Reshaping a helical minibinder against a Bradyrhizobium DUF1330 protein

The starting design is a 93-residue minibinder that lays its second and third helices against a DUF1330 domain-containing protein from Bradyrhizobium. All structures and outcomes here are computational predictions, and no binding has been measured.

Target: MTPTSKFARVTSAAVSLGFLALSGLHAQGTASAPAYVVNEVDVTDQAGFATYAKRQGELIDKFGGRFLARGGKAEAVAGTPLPHRITIYIFDSLAKAQAWHDAPEQAELAAIRDKAANFRSFIVEGCSACKPPAS

Starting design: AIAAFKAILAELQAEYKKLKDEDDKALLQAFIDLLKNIIDAFENAGEPGAEERVEKSAEQMEDLLFLAENEGRGVAPLLKEKTEQVVAILANN

Predicted complex (target, then binder):
């Protein structure tokens, strides 16, 4: 048994693990900006919309989302008046918001929603320096 | 059962007239319409699908209550009280 043989195996394994660990740390070092989902809703069937809102709320919770505004009073500041109802929820990242949007449950939820409301929804990526409101 | 539902309906219609907030009015109107659907289904109990109409309307009442509570609506306690009354009448019939 030669010292070089044992040393070479240990050195090779340590270098490989160390390199992978450093690469993993660098990949994980960038914080993601939050993402906001903004919904403009004109409810045409209140009971049908309630069914949608309950089930969509459960799906939002599943993906770690939380509401910032949920049908509160909206006041126009300038421009064309907004639809009657505004909802806003936040995800920790754009990727999480996209995963929520891409969930297989969304097709059925969209069908219920579109029978019960005129609806416009969009995702806006936040800024990294912007602090979301406390929950 | 019909008479009890109609008494609840009359109370809800009186409360509707007192409301000022448009979101509360919309929720209460939808609840009233569901109760009217239940009354109609009971008046036509011999027709196919009457029981399914009652069950669906009751489920939608619970969905409306859930929404009202999660939005923090002023009408939510009234909807809770009346949902419980409707469910109790349904359980006895």
């Amino acid at each position: 048994m030669t010292p070089t043989s044992k040393f070479a195996r240990v050195t090779s394994a340590a270098v490989s693990l160390g390199f992978l660990a450093l690469s993993g740390l660098h990949a994980q070092g960038t914080a993601s900006a939050p993402a906001y989902v903004v919904n403009e809703v004109d409810v045409t069937d209140q009971a049908g919309f309630a069914t949608y809102a309950k089930r969509q709320g459960e799906l939002i919770d599943k993906f770690g989302g939380r509401f910032l505004a949920r049908g509160g009073k909206a006041e126009a500041v300038a421009g064309t008046p907004l639809p009657h109802r505004i909802t806003i929820y936040i995800f920790d990242s754009l990727a999480k918001a996209q995963a929520w949007h891409d969930a297989p449950e969304q097709a059925e939820l969209a069908a219920i929603r579109d029978k019960a409301a005129n609806f416009r929804s969009f995702i806006v990526e936040g800024c990294s320096a912007c602090k979301p409101p406390a929950s | 059962a019909i008479a009890a539902f109609k008494a609840i309906l009359a109370e809800l219609q009186a409360e509707y007239k007192k409301l000022k907030d448009e979101d509360d009015k919309a929720l209460l109107q939808a609840f009233i319409d569901l109760l009217k659907n239940i009354i109609d289904a009971f008046e036509n109990a011999g027709e196919p699908g009457a029981e399914e109409r009652v069950e669906k309307s009751a489920e939608q009442m619970e969905d409306l209550l859930f929404l009202a509570e999660n939005e923090g609506r002023g009408v939510a306690p009234l909807l809770k009280e009346k949902t419980e009354q409707v469910v109790a009448i349904l359980a006895n019939n």

On the binder's helix 2, Leu27 and Ala30 rest against target Gln46, Leu34 meets target Ala47, and Asp23 hydrogen-bonds to His84 in a target loop. On helix 3, Gln60, Asp63, Leu64, Phe66 and Leu67 follow the target's helical face from Gln46 to Lys54, while Glu71 reaches the target's strand residues Arg70 and Arg85. Each trial changes the template, meaning the best design so far, and changed positions are always the binder's.

Trial 1. Asp23→Tyr with Glu71→Arg scores far below the template, and no reliable binding pose emerges. Asp23 had hydrogen-bonded to target His84, and Glu71 had formed a salt bridge with target Arg85. A positive charge facing target Arg70 and Arg85 is a likely problem, though the tyrosine may contribute.

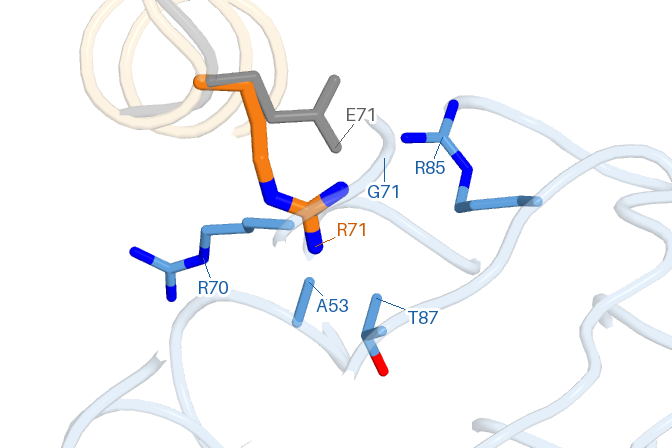
Glu71→Arg laid onto the template's pose near target Arg70 and Arg85, with the old side chain gray, the new one orange and target residues blue. In every panel, a dashed line is a polar contact in that particular model; the text counts only contacts that most of the models share.

Trial 2. Gln60→Arg and Leu64→Lys together score far below the template, leaving the placement uncertain. Gln60 had touched target Ala47, and Leu64 had covered target Gln46, Ala47 and Ala50. This largely nonpolar patch probably offers long, charged side chains little to pair with.

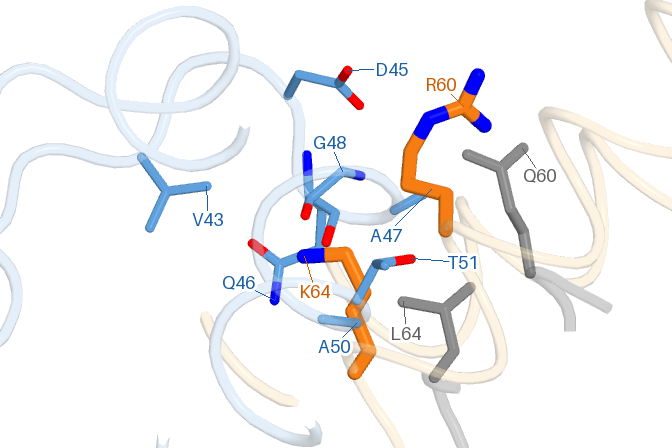
Leu64→Lys and Gln60→Arg laid onto the template's pose beside target Gln46, Ala47 and Ala50.

Trial 3. Tyr16→Arg with Leu67→Phe scores above the template, and both changes carry forward. Leu67 reached only target Ala50, whereas Phe67 spreads across target Phe49, Ala50, Ala53 and Arg85, although Glu71 loses its packing against target Arg70. A broad ring suits a surface of methyl groups, an aromatic ring and an arginine's flank. Position 16 has no lasting target contact either way, so Phe67 is the likelier cause, but it is not tested alone.

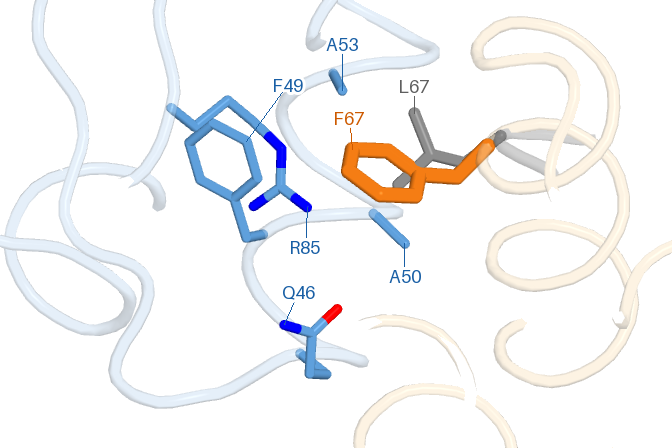
Leu67→Phe among target Phe49, Ala50, Ala53 and Arg85.

Trial 4. With Leu64→Val and Phe67→Glu, the design scores far below the template. The shorter Val64 retains only target Ala47. Glu67 trades the ring's packing for salt bridges to target Arg70 and Arg85, and Asp23 loses its bond to target His84. The new charge pairs apparently cannot make up for these losses.

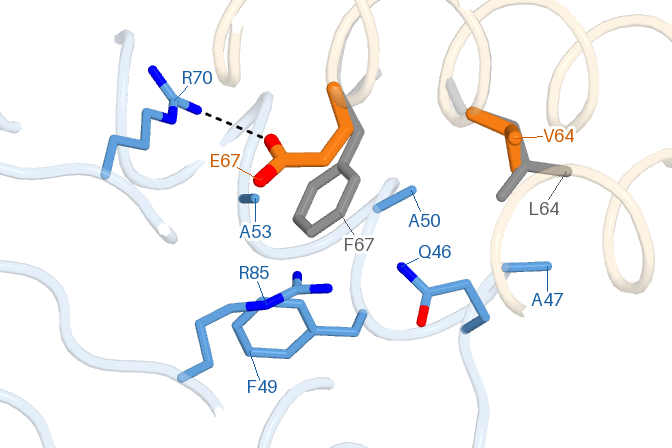
Phe67→Glu and Leu64→Val with target Ala47, Ala50, Arg70 and Arg85.

Trial 5. Asp23→Arg plus Asp63→Ser scores about level with the template, which stays. Arg23 hydrogen-bonds to the backbone of target Gly71 and His84 and lies against target Arg85. Ser63 keeps target Ala50 but gives up the aspartate's hydrogen bond to target Thr51 and salt bridge to target Lys54. Both changes may be tolerable, or a gain may offset a loss.

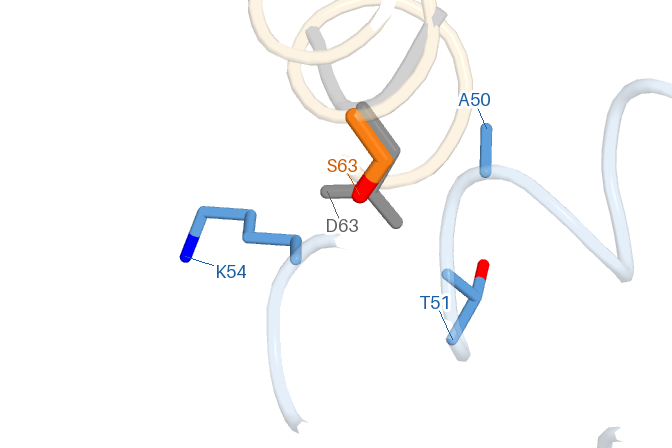
Asp63→Ser beside target Ala50, Thr51 and Lys54.

Trial 6. Asp23→Leu and Leu27→Met give a design that scores far below the template. Leu23 cannot hydrogen-bond to target His84 and only grazes it, while Met27 makes little of the former contact with target Gln46. Leu64 also leaves target Ala47, though Glu71 regains target Arg70. A looser hold by helix 2 could explain the drop.

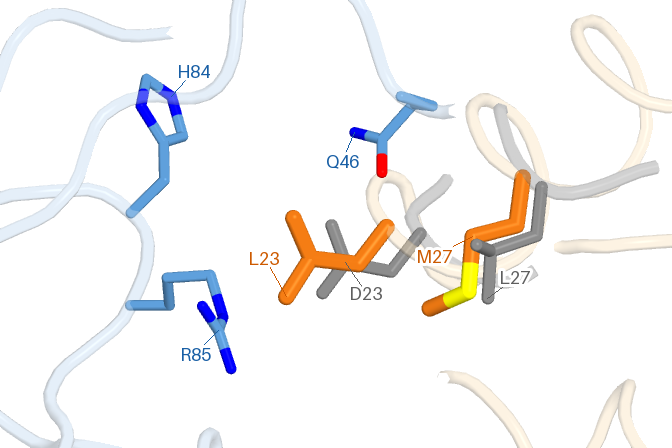
Asp23→Leu and Leu27→Met near target Gln46, His84 and Arg85.

Trial 7. Asp23→Glu combined with Glu71→Lys scores far below the template and yields no dependable pose. Glu23 lengthens the acid that bonded to target His84, and Lys71 reverses the charge that paired with target Arg85. As in trial 1, repulsion is plausible, but position 23 changes too.

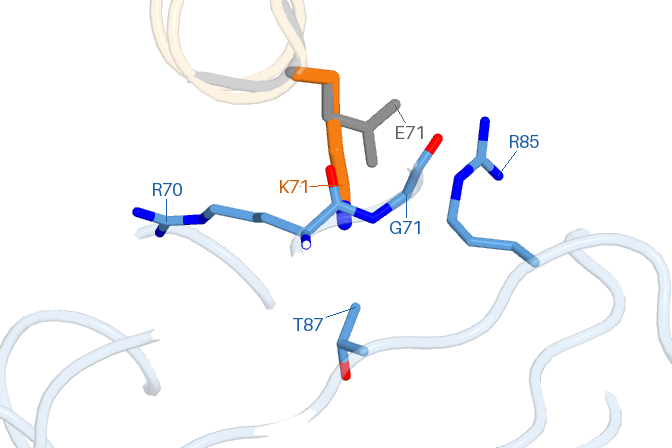
Glu71→Lys laid onto the template's pose near target Arg70 and Arg85.

Trial 8. The pair Ala30→Ser and Asp63→Val scores far below the template. Ser30 only brushes target Gln46 and Ala47, and Val63 keeps target Ala50 without the polar links to Thr51 and Lys54. Leu64 loses target Ala50 and Phe67 loses target Arg85, while Gln60 gains hydrogen bonds to target Thr51 and the Ala47 backbone, and Asp23 adds packing on target His84. Ser63 lacked the same polar links in trial 5, so the disturbed packing seems the better explanation.

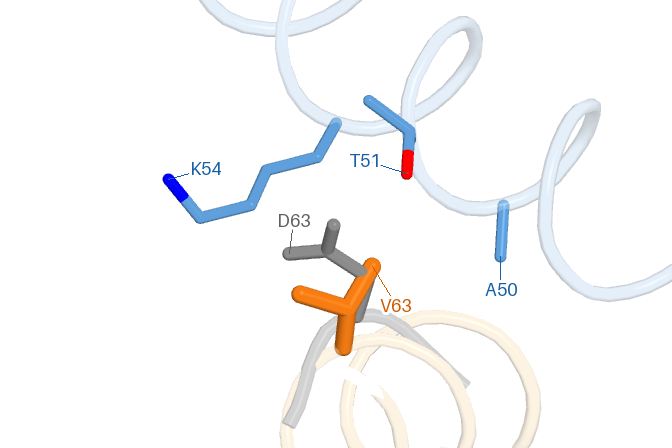
Asp63→Val beside target Ala50, Thr51 and Lys54.

Trial 9. Asp23→His with Asn70→Tyr scores far below the template. Asn70 had rested against target Arg70; Tyr70 adds a hydrogen bond to it and reaches the target's own Phe67. His23, however, has no persistent contact. Losing the link to the target's His84 loop may outweigh what the tyrosine adds.

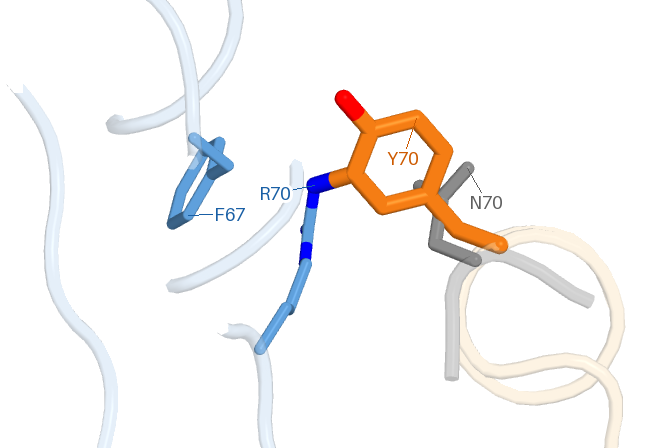
Asn70→Tyr next to target Phe67 and Arg70.

Trial 10. Leu34→Phe and Glu71→Asp leave the design scoring far below the template, without a trustworthy pose. Leu34 had only skimmed target Ala47. Asp71 keeps the negative charge but may be too short to reach target Arg85, or the larger Phe34 may crowd the interface edge.

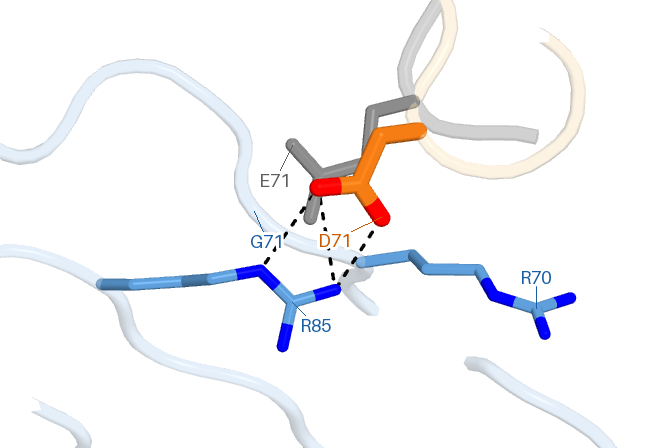
Glu71→Asp near target Arg70, Gly71 and Arg85.

Trial 11. Gln60→Met with Leu64→Phe scores far below the template, and the binder cannot be placed with confidence. Both new side chains are hydrophobic, so that property alone does not seem enough over target Gln46, Ala47 and Ala50. The ring may not fit where leucine did.

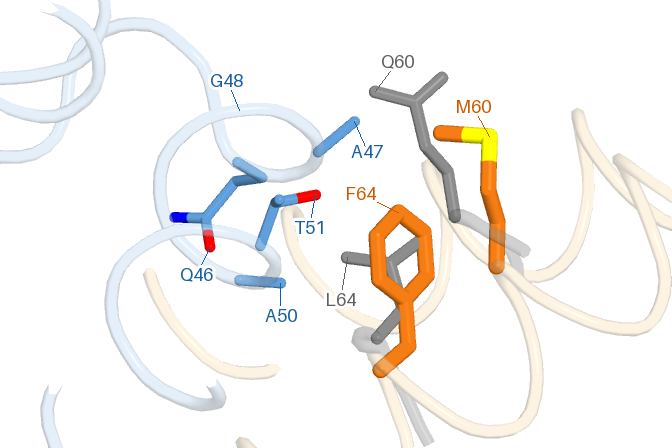
Leu64→Phe and Gln60→Met laid onto the template's pose by target Gln46, Ala47 and Ala50.

Trial 12. Phe5→Leu together with Phe66→Glu scores above the template and replaces it. Position 5 stays clear of the target. Phe66 had leaned on target Lys54, which Glu66 scarcely contacts, and Glu71 recovers its packing against target Arg70. An acid may suit this positively charged neighborhood, but it forms no salt bridge, and the contacts do not clearly explain the gain.

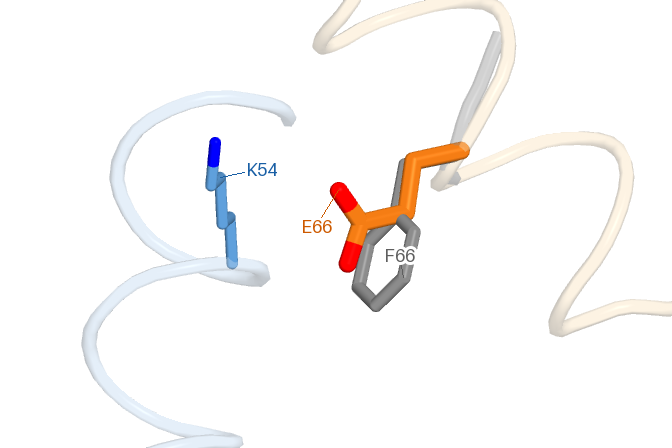
Phe66→Glu near target Lys54.

Trial 13. Ala30→Lys and Leu64→Met score far below the template, with no convincing pose. Both original residues sat against target Gln46. Lysine may need more room than alanine leaves, and flexible methionine may not reproduce leucine's fit.

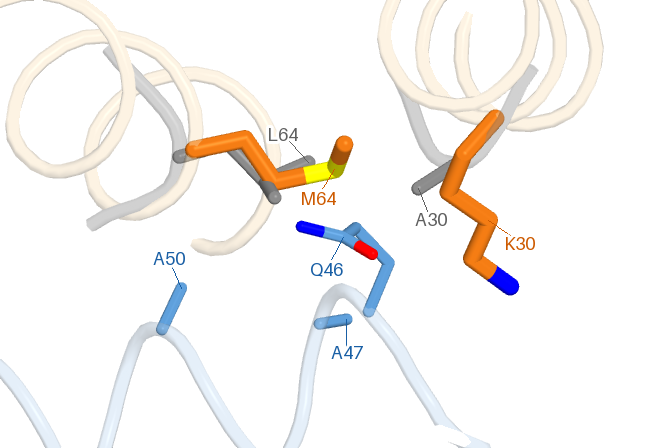
Leu64→Met and Ala30→Lys laid onto the template's pose near target Gln46, Ala47 and Ala50.

Trial 14. Asn37→Lys with Leu65→Tyr scores much the same as the template and is not kept. Neither position holds a target contact before or after. Ala26 loses the contact it makes with target Gln46 in the template, at no evident cost.

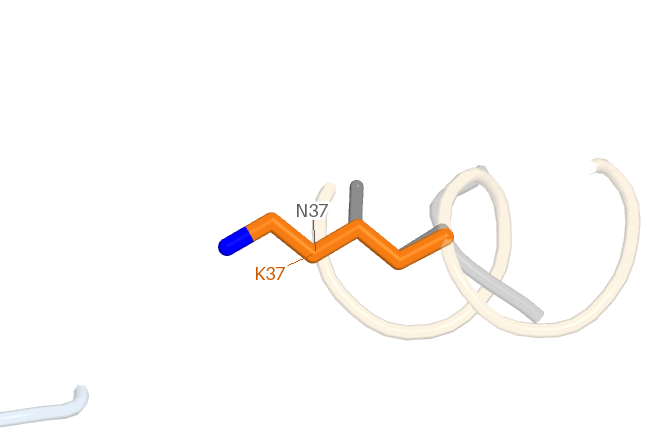
Asn37→Lys, with no target residue near enough to draw.

Trial 15. Ala26→Val plus Ala30→Lys scores far below the template, and the pose is unresolved. Both alanines had packed against target Gln46, so larger side chains probably push helix 2 away. Lys30 is shared with trial 13, which makes it a suspect without isolating it.

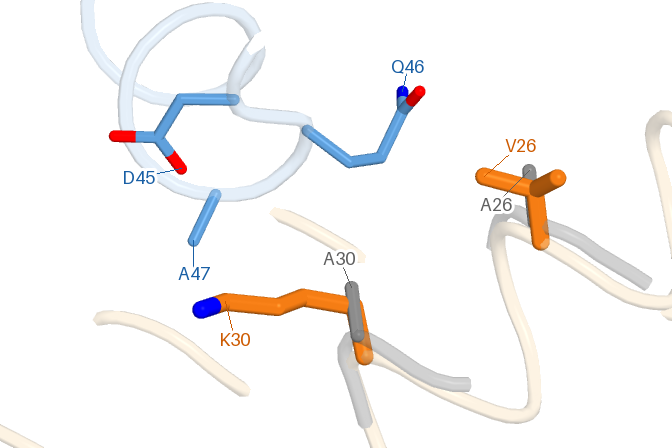
Ala30→Lys and Ala26→Val laid onto the template's pose beside target Asp45, Gln46 and Ala47.

Trial 16. Leu65→Tyr and Gly74→Ala score on a par with the template, which is retained. Neither helix position 65 nor loop position 74 engages the target, consistent with the small effect. Gln60 picks up target Ala47 while Ala26 lets go of target Gln46.

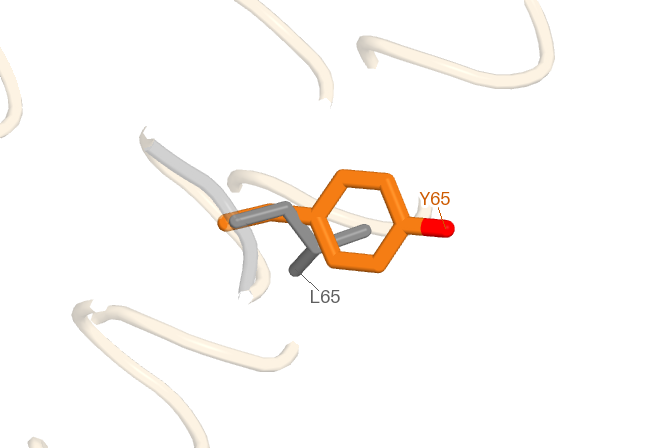
Leu65→Tyr, with no target residue within drawing range.

The best design is the one from trial 12, carrying Phe5→Leu, Tyr16→Arg, Phe66→Glu and Leu67→Phe. It scores far above the starting design, and its interface is predicted with confidence.

Final design: AIAALKAILAELQAERKKLKDEDDKALLQAFIDLLKNIIDAFENAGEPGAEERVEKSAEQMEDLLEFAENEGRGVAPLLKEKTEQVVAILANN

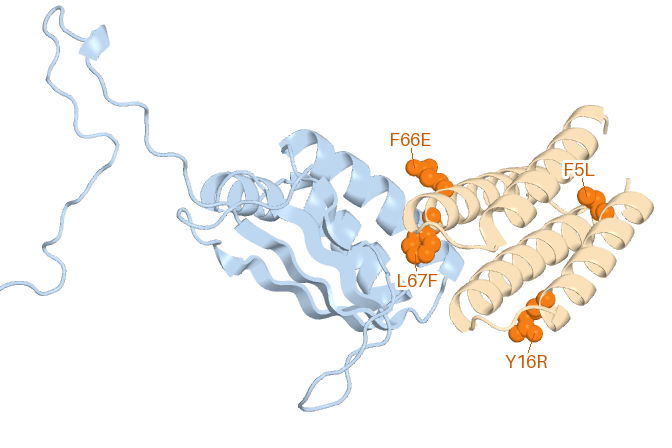
The final complex, with the target pale blue, the binder pale orange and side chains that differ from the start as orange spheres.

The predictions favor a binder that fits closely over the target's alanine-rich helix: an aromatic ring at position 67 across target Phe49, Ala50, Ala53 and Arg85, leucine at 64 over target Gln46, Ala47 and Ala50, and small alanines at 26 and 30 beside target Gln46. Around this core they favor Glu71 paired with target Arg85, Asn70 against target Arg70, and a side chain at 23 that hydrogen-bonds to the target's His84 loop, whether aspartate or possibly arginine. Asp63 bonds to target Thr51, though serine may be tolerated there, and Glu66 suits the design without a firm contact. Since all changes come in pairs, these preferences remain inferences. The predictions argue against a positive or shorter side chain at 71, replacing Leu64, adding bulk at 30, losing the hydrogen bond at 23, and trading the ring at 67 for salt bridges.